Biochemist: What is the target, and where does the nanobody sit?

Structural biologist: It is the ethanolamine utilization protein EutQ from Alphaproteobacteria. The site combines a strand-built pocket with loops around its F23, R60 and W115. Every structure and binding effect here comes from computer prediction, not measurement.

Biochemist: I'll number each chain sequentially, without an antibody scheme.

Target: MTSTEKTPPRVARFADLSFAPRFAYPEMCEVTEVAGLADRSELAGGFARFRAAEIPWQVRYDELILVLEGQFSVETPEGVLSAGPRDTIWLPAGTPVTYRAEDALVFYSLQPASWASAEGEA

Starting nanobody: QVQLQESGGGLVQPGGSLRLSCAASGLTDSYNTMGWFRQAPGKEREFVAMILLVDDYTDYADSVKGRFTISRDNGKNTVYLQMDSLKPEDTAVYYCAAGRASPGPGGGPDTYDSWGQGTQVTVSS

Co-folded model of the target and the binder:
């Protein structure tokens, strides 16, 4: 029985979260999603912990990043966006970035949650 | 219930080339990334290369950039790793993996919960 209904409202307790290594650059970043596509949500959000990180990427989504601990930087073609605790960074879809941090914890939110869905055709 | 099968490993001289293949079956649409890791004796398993299934975006470990190329069959769940200019330091067991790559600055949960059995690559000294 398949449901397209969104999951019910809930609290994600930070102390109960299990971080997993990022697929690319797993030694530099661990992540845990707290809501997203599995909830039938249009947006996704979670936490990322960076350690000695220098991670190139190109965002496929509109993204807000809230810094919770440490210092966090995003290198872009136009310059470096530097942020500390309680600062936010806005990244529109298509922005090429390099994430940099020695030791930082952030919360990210992005849309659409389905940005990475694979096509189902042969 | 994802099943991954690597092939193409072997013995090669320094400077030589090998092409690894990974055939996947049972991928659901929640899987969005495939890639390669390697593990040399006495070392931790390390990232080599990844490809996003939605748009074929690729990324590489610095140690292999310019020498290795990840690719896949259009519309199929077979991923390749072309390894050129091989060095003795590339000697390792190479593992194919499938995961739910994370979006955002580090992405969402990254579950490498589907791994192949590995294929040995040996670059003779």
């Amino acid at each position: 029985m398949t449901s397209t209904e969104k999951t019910p409202p809930r609290v994600a307790r930070f102390a109960d979260l299990s971080f997993a290594p990022r697929f690319a650059y797993p030694e530099m970043c661990e992540v845990t999603e707290v809501a997203g596509l599995a909830d039938r949500s249009e947006l996704a959000g979670g936490f990322a912990r960076f350690r000695a990180a220098e991670i190139p990427w190109q965002v496929r989504y509109d993204e807000l990043i809230l810094v919770l601990e440490g210092q966090f930087s995003v290198e872009t073609p136009e310059g470096v966006l530097s942020a500390g605790p309680r600062d936010t960074i806005w990244l529109p879809a298509g922005t090429p970035v390099t994430y940099r941090a020695e030791d930082a914890l952030v919360f990210y939110s992005l849309q659409p949650a389905s940005w990475a869905s694979a096509e189902g055709e042969a | 219930q994802v099943q991954l099968q690597e092939s193409g490993g072997g013995l090669v001289q320094p400077g030589g080339s090998l092409r690894l293949s990974c055939a996947a079956s049972g991928l659901t649409d929640s899987y969005n990334t495939m890639g390669w890791f390697r593990q040399a004796p006495g070392k931790e398993r390390e990232f080599v290369a990844m490809i996003l299934l939605v748009d074929d975006y690729t990324d590489y470990a610095d140690s292999v950039k310019g020498r290795f190329t990840i690719s896949r069959d259009n519309g199929k769940n077979t991923v390749y790793l072309q390894m050129d200019s091989l060095k003795p330091e590339d000697t390792a067991v190479y593992y194919c993996a499938a995961g739910r790559a994370s979006p955002g600055p580090g992405g969402g949960p990254d579950t490498y919960d589907s791994w192949g059995q590995g294929t040995q690559v040996t670059v003779s000294s």

What about T33F/G106E in the nanobody?

Structural biologist: In CDR1, T33 has no steady contact; in CDR3, G106 hydrogen-bonds through its backbone to the target's R22. The pair is predicted to be harmful. No reliable pose emerges, so the cause is unclear.

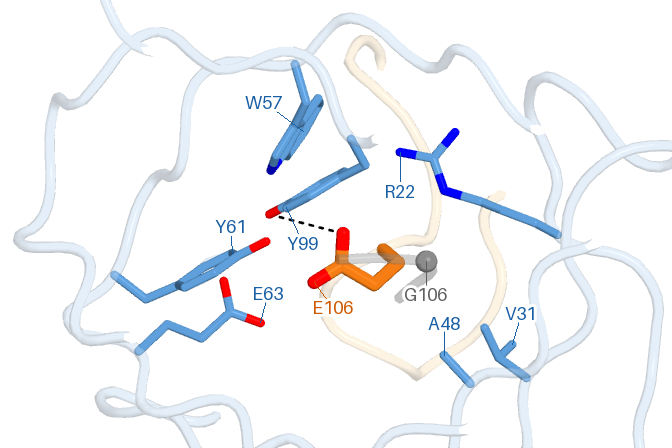
G106E near the target's R22 and V31, with old side chains gray, new ones orange and target residues blue. Dashes in these pictures mark polar contacts in a single prediction; a bond that most other predictions lack is treated as absent in the text.

Biochemist: And G99A/P105D, both in CDR3?

Structural biologist: G99 has no lasting contact, while P105 nestles against the target's A48, F50, I65, Y99 and Y108. This candidate is predicted to be harmful, with no dependable pose. Burying a charge among those largely nonpolar residues could be costly.

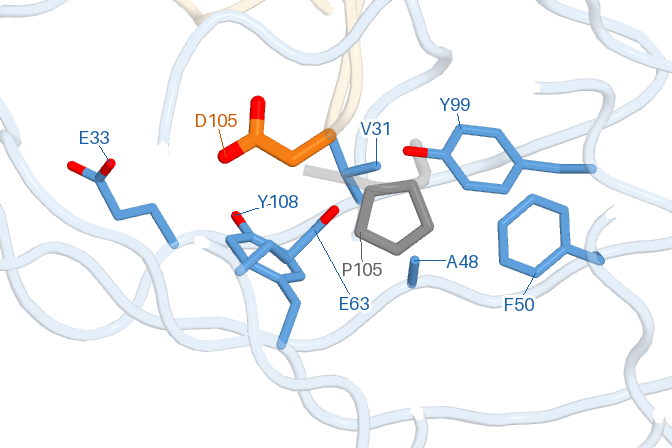
P105D laid onto the earlier pose, near the target's F50, Y99 and Y108.

Biochemist: How does V54A/S102K fare?

Structural biologist: CDR2's V54 rests on the target's A116 and S117; CDR3's S102 grazes its R22, V31 and W115. The prediction is harmful. Placement becomes uncertain; alanine may cover too little, or lysine may crowd the loop.

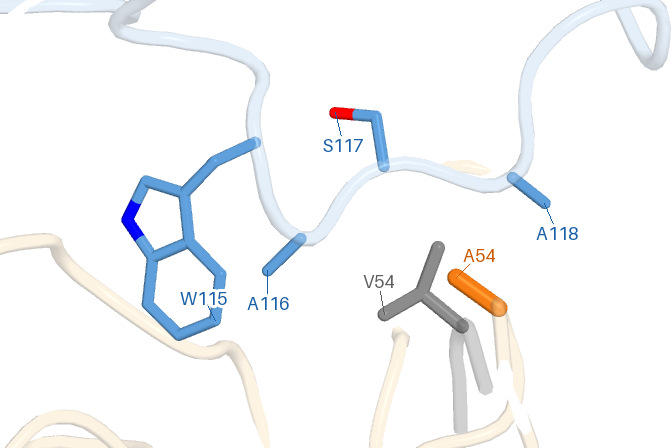
V54A beside the target's A116 and S117.

Biochemist: What about P103R/P105M?

Structural biologist: P103 lies against the target's L110 and W115, and P105 occupies the aromatic pocket. Together these substitutions are predicted to be harmful. Without a trustworthy pose, neither can be singled out.

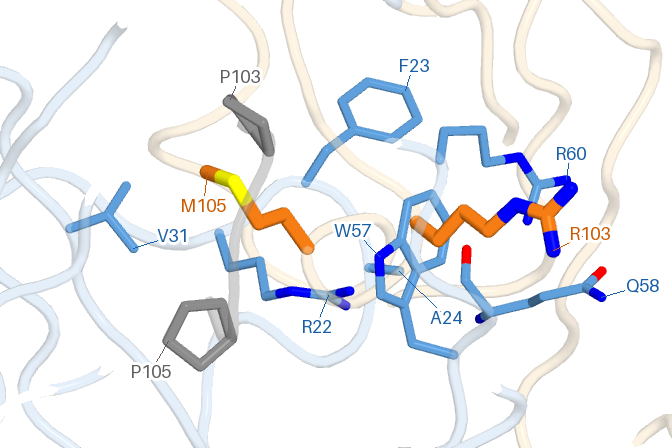
P103R/P105M laid onto the earlier pose, near the target's R22, F23 and W57.

Biochemist: And P103S/D110P?

Structural biologist: P103 has those same contacts, and CDR3's D110 skims the target's P21 through A24. The change is predicted to be harmful and leaves no settled pose. Serine may offer too little nonpolar surface.

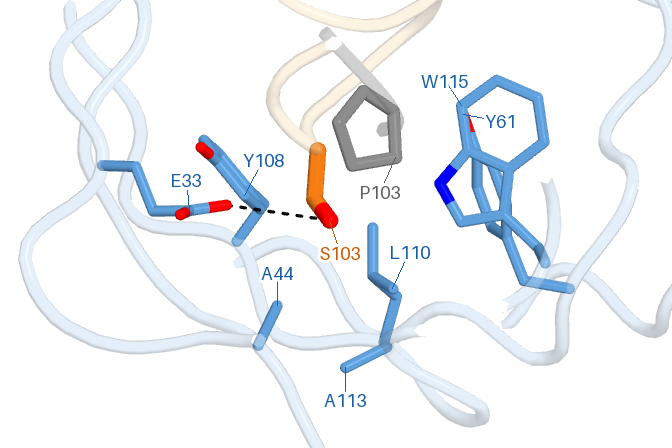
P103S near the target's L110 and W115.

Biochemist: What happens with D55N/A98L/P109Y?

Structural biologist: CDR2's D55 forms a salt bridge with the target's R60. In CDR3, A98 has no steady partner and P109 brushes the target's V31 and E33. The trio is predicted to be harmful. The pose is unresolved, though asparagine cannot supply the bridge's charge.

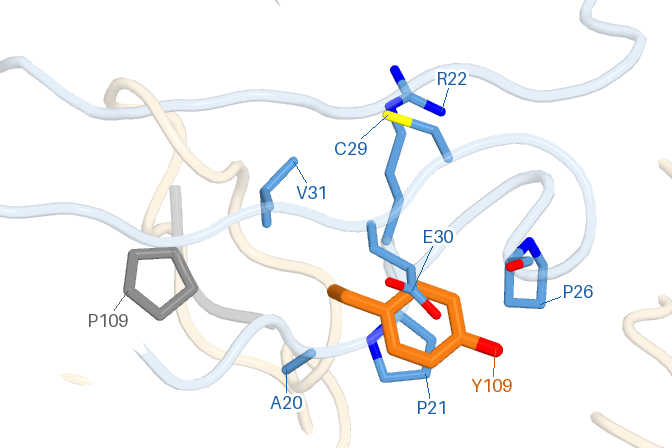
P109Y laid onto the earlier pose, near the target's P21, R22 and V31.

Biochemist: And D55E/D110Q?

Structural biologist: These replace the salt-bridging aspartate and the one skimming the target's P21 loop. This too is predicted to be harmful, with no convincing pose. Glutamate keeps the charge, so reach may matter, or D110Q may be responsible.

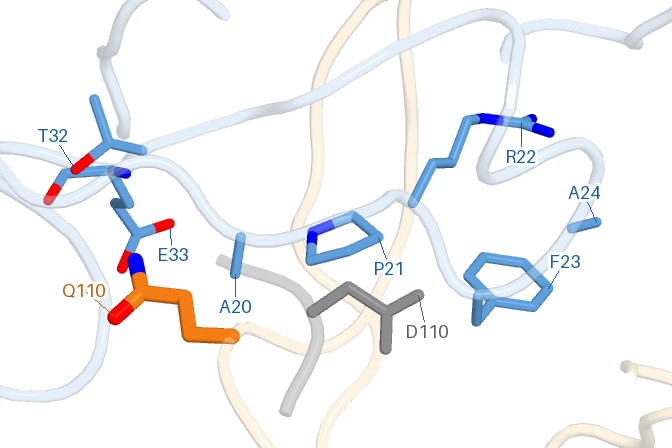
D110Q beside the target's P21 through A24.

Biochemist: How about G35Y/D55K?

Structural biologist: CDR1's G35 has no regular contact, and D55 pairs with the target's R60. The combination is predicted to be harmful, and its pose is uncertain. Lysine could repel that arginine, though D55 never changes alone.

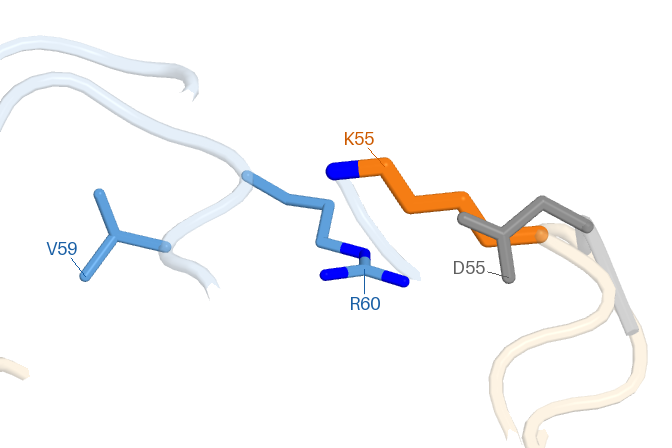
D55K laid onto the earlier pose, beside the target's V59 and R60.

Biochemist: What does M50Y/G107N/Y112G do?

Structural biologist: CDR2's M50 and CDR3's Y112 both lean on the target's F23, while G107 grazes its R22 and V31. This candidate is predicted to be helpful and becomes the current lead. Y50 reaches the target's F23 and A24; N107 meets its W57 and forms a backbone hydrogen bond with R22. G112 loses contact, but the nanobody's A97 and P109 now touch F23, suggesting that CDR3 resettles.

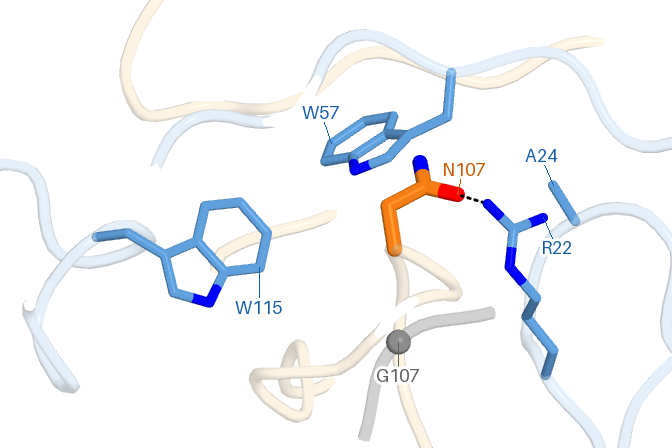
G107N near the target's R22 and W57, with the old nanobody laid onto the new pose.

Biochemist: From that lead, G35F/S102K/P103L?

Structural biologist: G35 brushes the target's F23, S102 skims its V31, E33, Y108 and W115, and P103 contacts its E33, A44 and L110. The set is predicted to be harmful. F35 presses on F23, K102 makes only glancing contact, and L103 reaches the target's A44, L110, A113, W115 and Y108. However, the nanobody's T33 and A97 lose F23, perhaps displaced by the new ring.

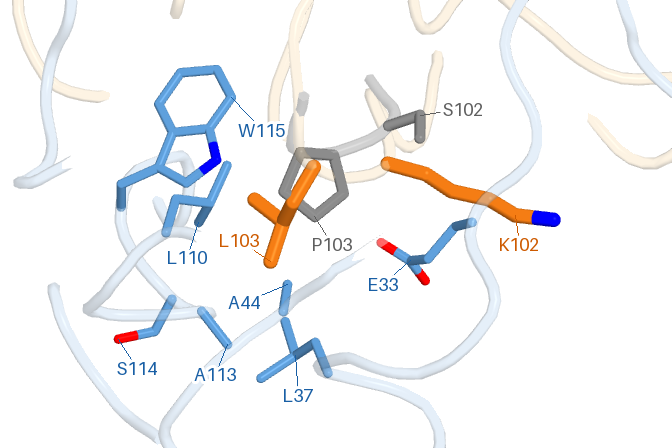
P103L/S102K near the target's E33, L110 and W115.

Biochemist: And P103W/P105I?

Structural biologist: In the current lead, P103 touches the target's E33, A44 and L110, and P105 its F50, Y99 and Y108. The pair is predicted to be helpful and is carried forward. W103 takes over the pocket, contacting the target's V31, A48, F50, Y99, Y108 and L110 and hydrogen-bonding to E63. I105 shifts to the target's F23, A24 and W57. Both I105 and G106 bond to F23 backbone to backbone, and S102 gains a backbone bond to W115. Tryptophan plausibly suits a greasy pocket containing an acid, though its effect isn't isolated.

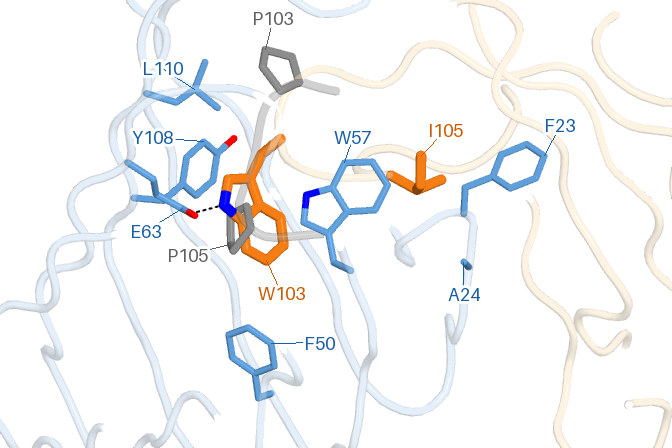
P103W/P105I among the target's F23, F50, W57, E63 and Y108.

Biochemist: What about G106F/G108D?

Structural biologist: These glycines hydrogen-bond to the backbone of the target's F23 and P21, respectively. Replacing them is predicted to be harmful. Both bonds vanish, F106 only grazes the surface, and the nanobody's P109 leaves F23. Glycine probably lets the loop lie close.

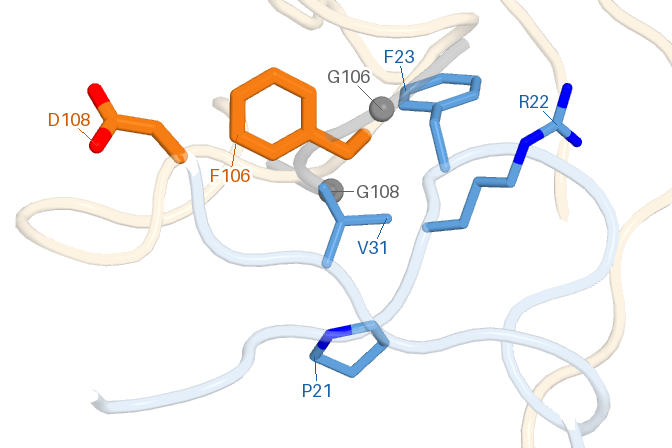
G106F/G108D near the target's P21, R22 and F23.

Biochemist: And L52E/G104L?

Structural biologist: CDR2's L52 sits against the target's W57, R60 and W115, and G104 makes a backbone hydrogen bond with its Y61. The prediction is strongly harmful, with no credible pose. Glutamate may suit the tryptophans poorly, and leucine may crowd the turn.

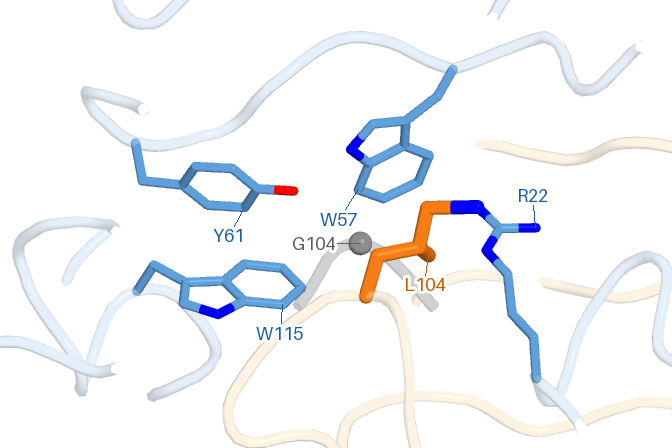
G104L near the target's W57, Y61 and W115.

Biochemist: How does A97K/G106W do?

Structural biologist: A97 touches the target's F23, and G106 bonds to its backbone. This is predicted to be very harmful. Both new side chains contact F23, and the nanobody's W103 and G104 gain contacts, but the bond at 106 and P109's packing disappear. Extra contact apparently cannot replace a close backbone fit.

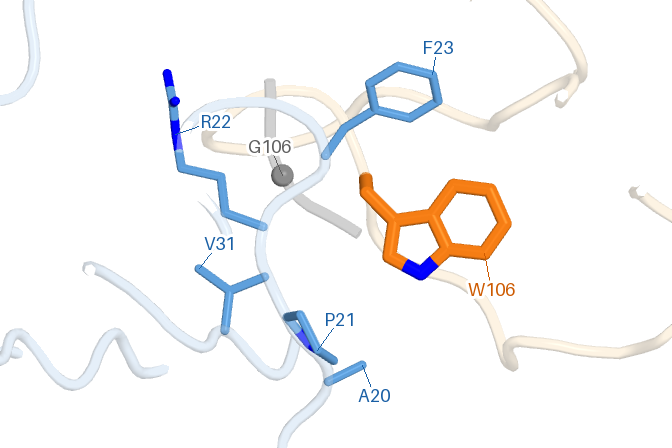
G106W beside the target's R22 and F23.

Biochemist: What about T33V/Y50M?

Structural biologist: T33 now rests on the target's F23, and Y50 on its F23 and A24. This candidate, which restores the original methionine, is predicted to be helpful and becomes the current lead. Those contacts persist, and the nanobody's framework F47 also reaches F23. A less polar surround may suit that ring.

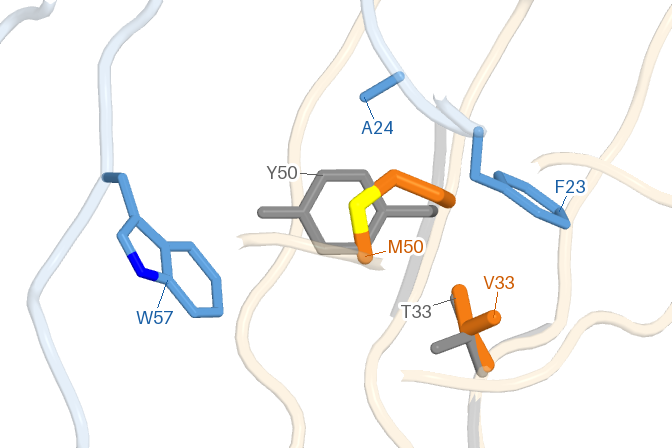
T33V/Y50M near the target's F23, A24 and W57.

Biochemist: And L52Y/S102N?

Structural biologist: L52 contacts the target's W57, R60 and W115, and S102 has its backbone bond to W115. The pair is predicted to be severely harmful. Y52 keeps W115 and reaches the target's A116 but loses W57 and R60, while N102 loses the bond. The nanobody's N32 gains a hydrogen bond to A116 as V54 slips off it. Both replacements may be too bulky.

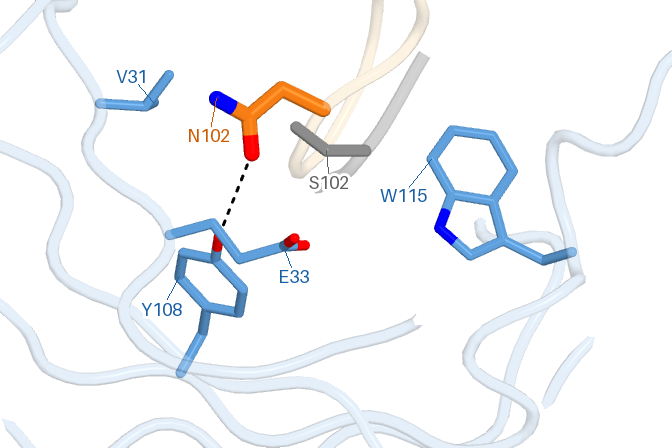
S102N near the target's V31, E33, Y108 and W115.

Biochemist: Which design is best overall?

Structural biologist: The one carrying T33V/P103W/P105I/G107N/Y112G. Its predicted binding is far better than the start's, with moderate confidence in the interface.

Final nanobody: QVQLQESGGGLVQPGGSLRLSCAASGLTDSYNVMGWFRQAPGKEREFVAMILLVDDYTDYADSVKGRFTISRDNGKNTVYLQMDSLKPEDTAVYYCAAGRASWGIGNGPDTGDSWGQGTQVTVSS

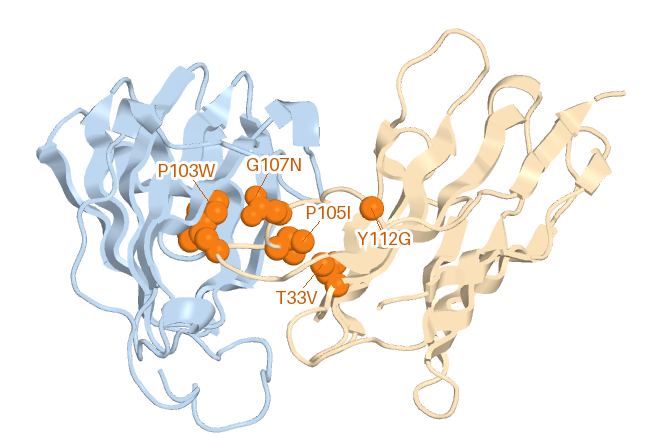
The final complex, target pale blue and nanobody pale orange, with side chains that differ from the start as orange spheres.

Biochemist: So what does this target want?

Structural biologist: The predictions favor tryptophan at nanobody position 103, filling the aromatic pocket and bonding to the target's E63. They favor nonpolar side chains around the target's F23, supplied by V33, F37, F47, M50, A97, I105 and P109. Leucine at 52 suits the target's tryptophans, and aspartate at 55 pairs with its R60. Serine at 102 and glycines at 104, 106 and 108 appear to allow close backbone bonding. The predictions discourage enlarging those small residues, putting charge or extra bulk at 52, and disturbing the salt bridge. Since the substitutions come in groups, each single-position preference remains an inference.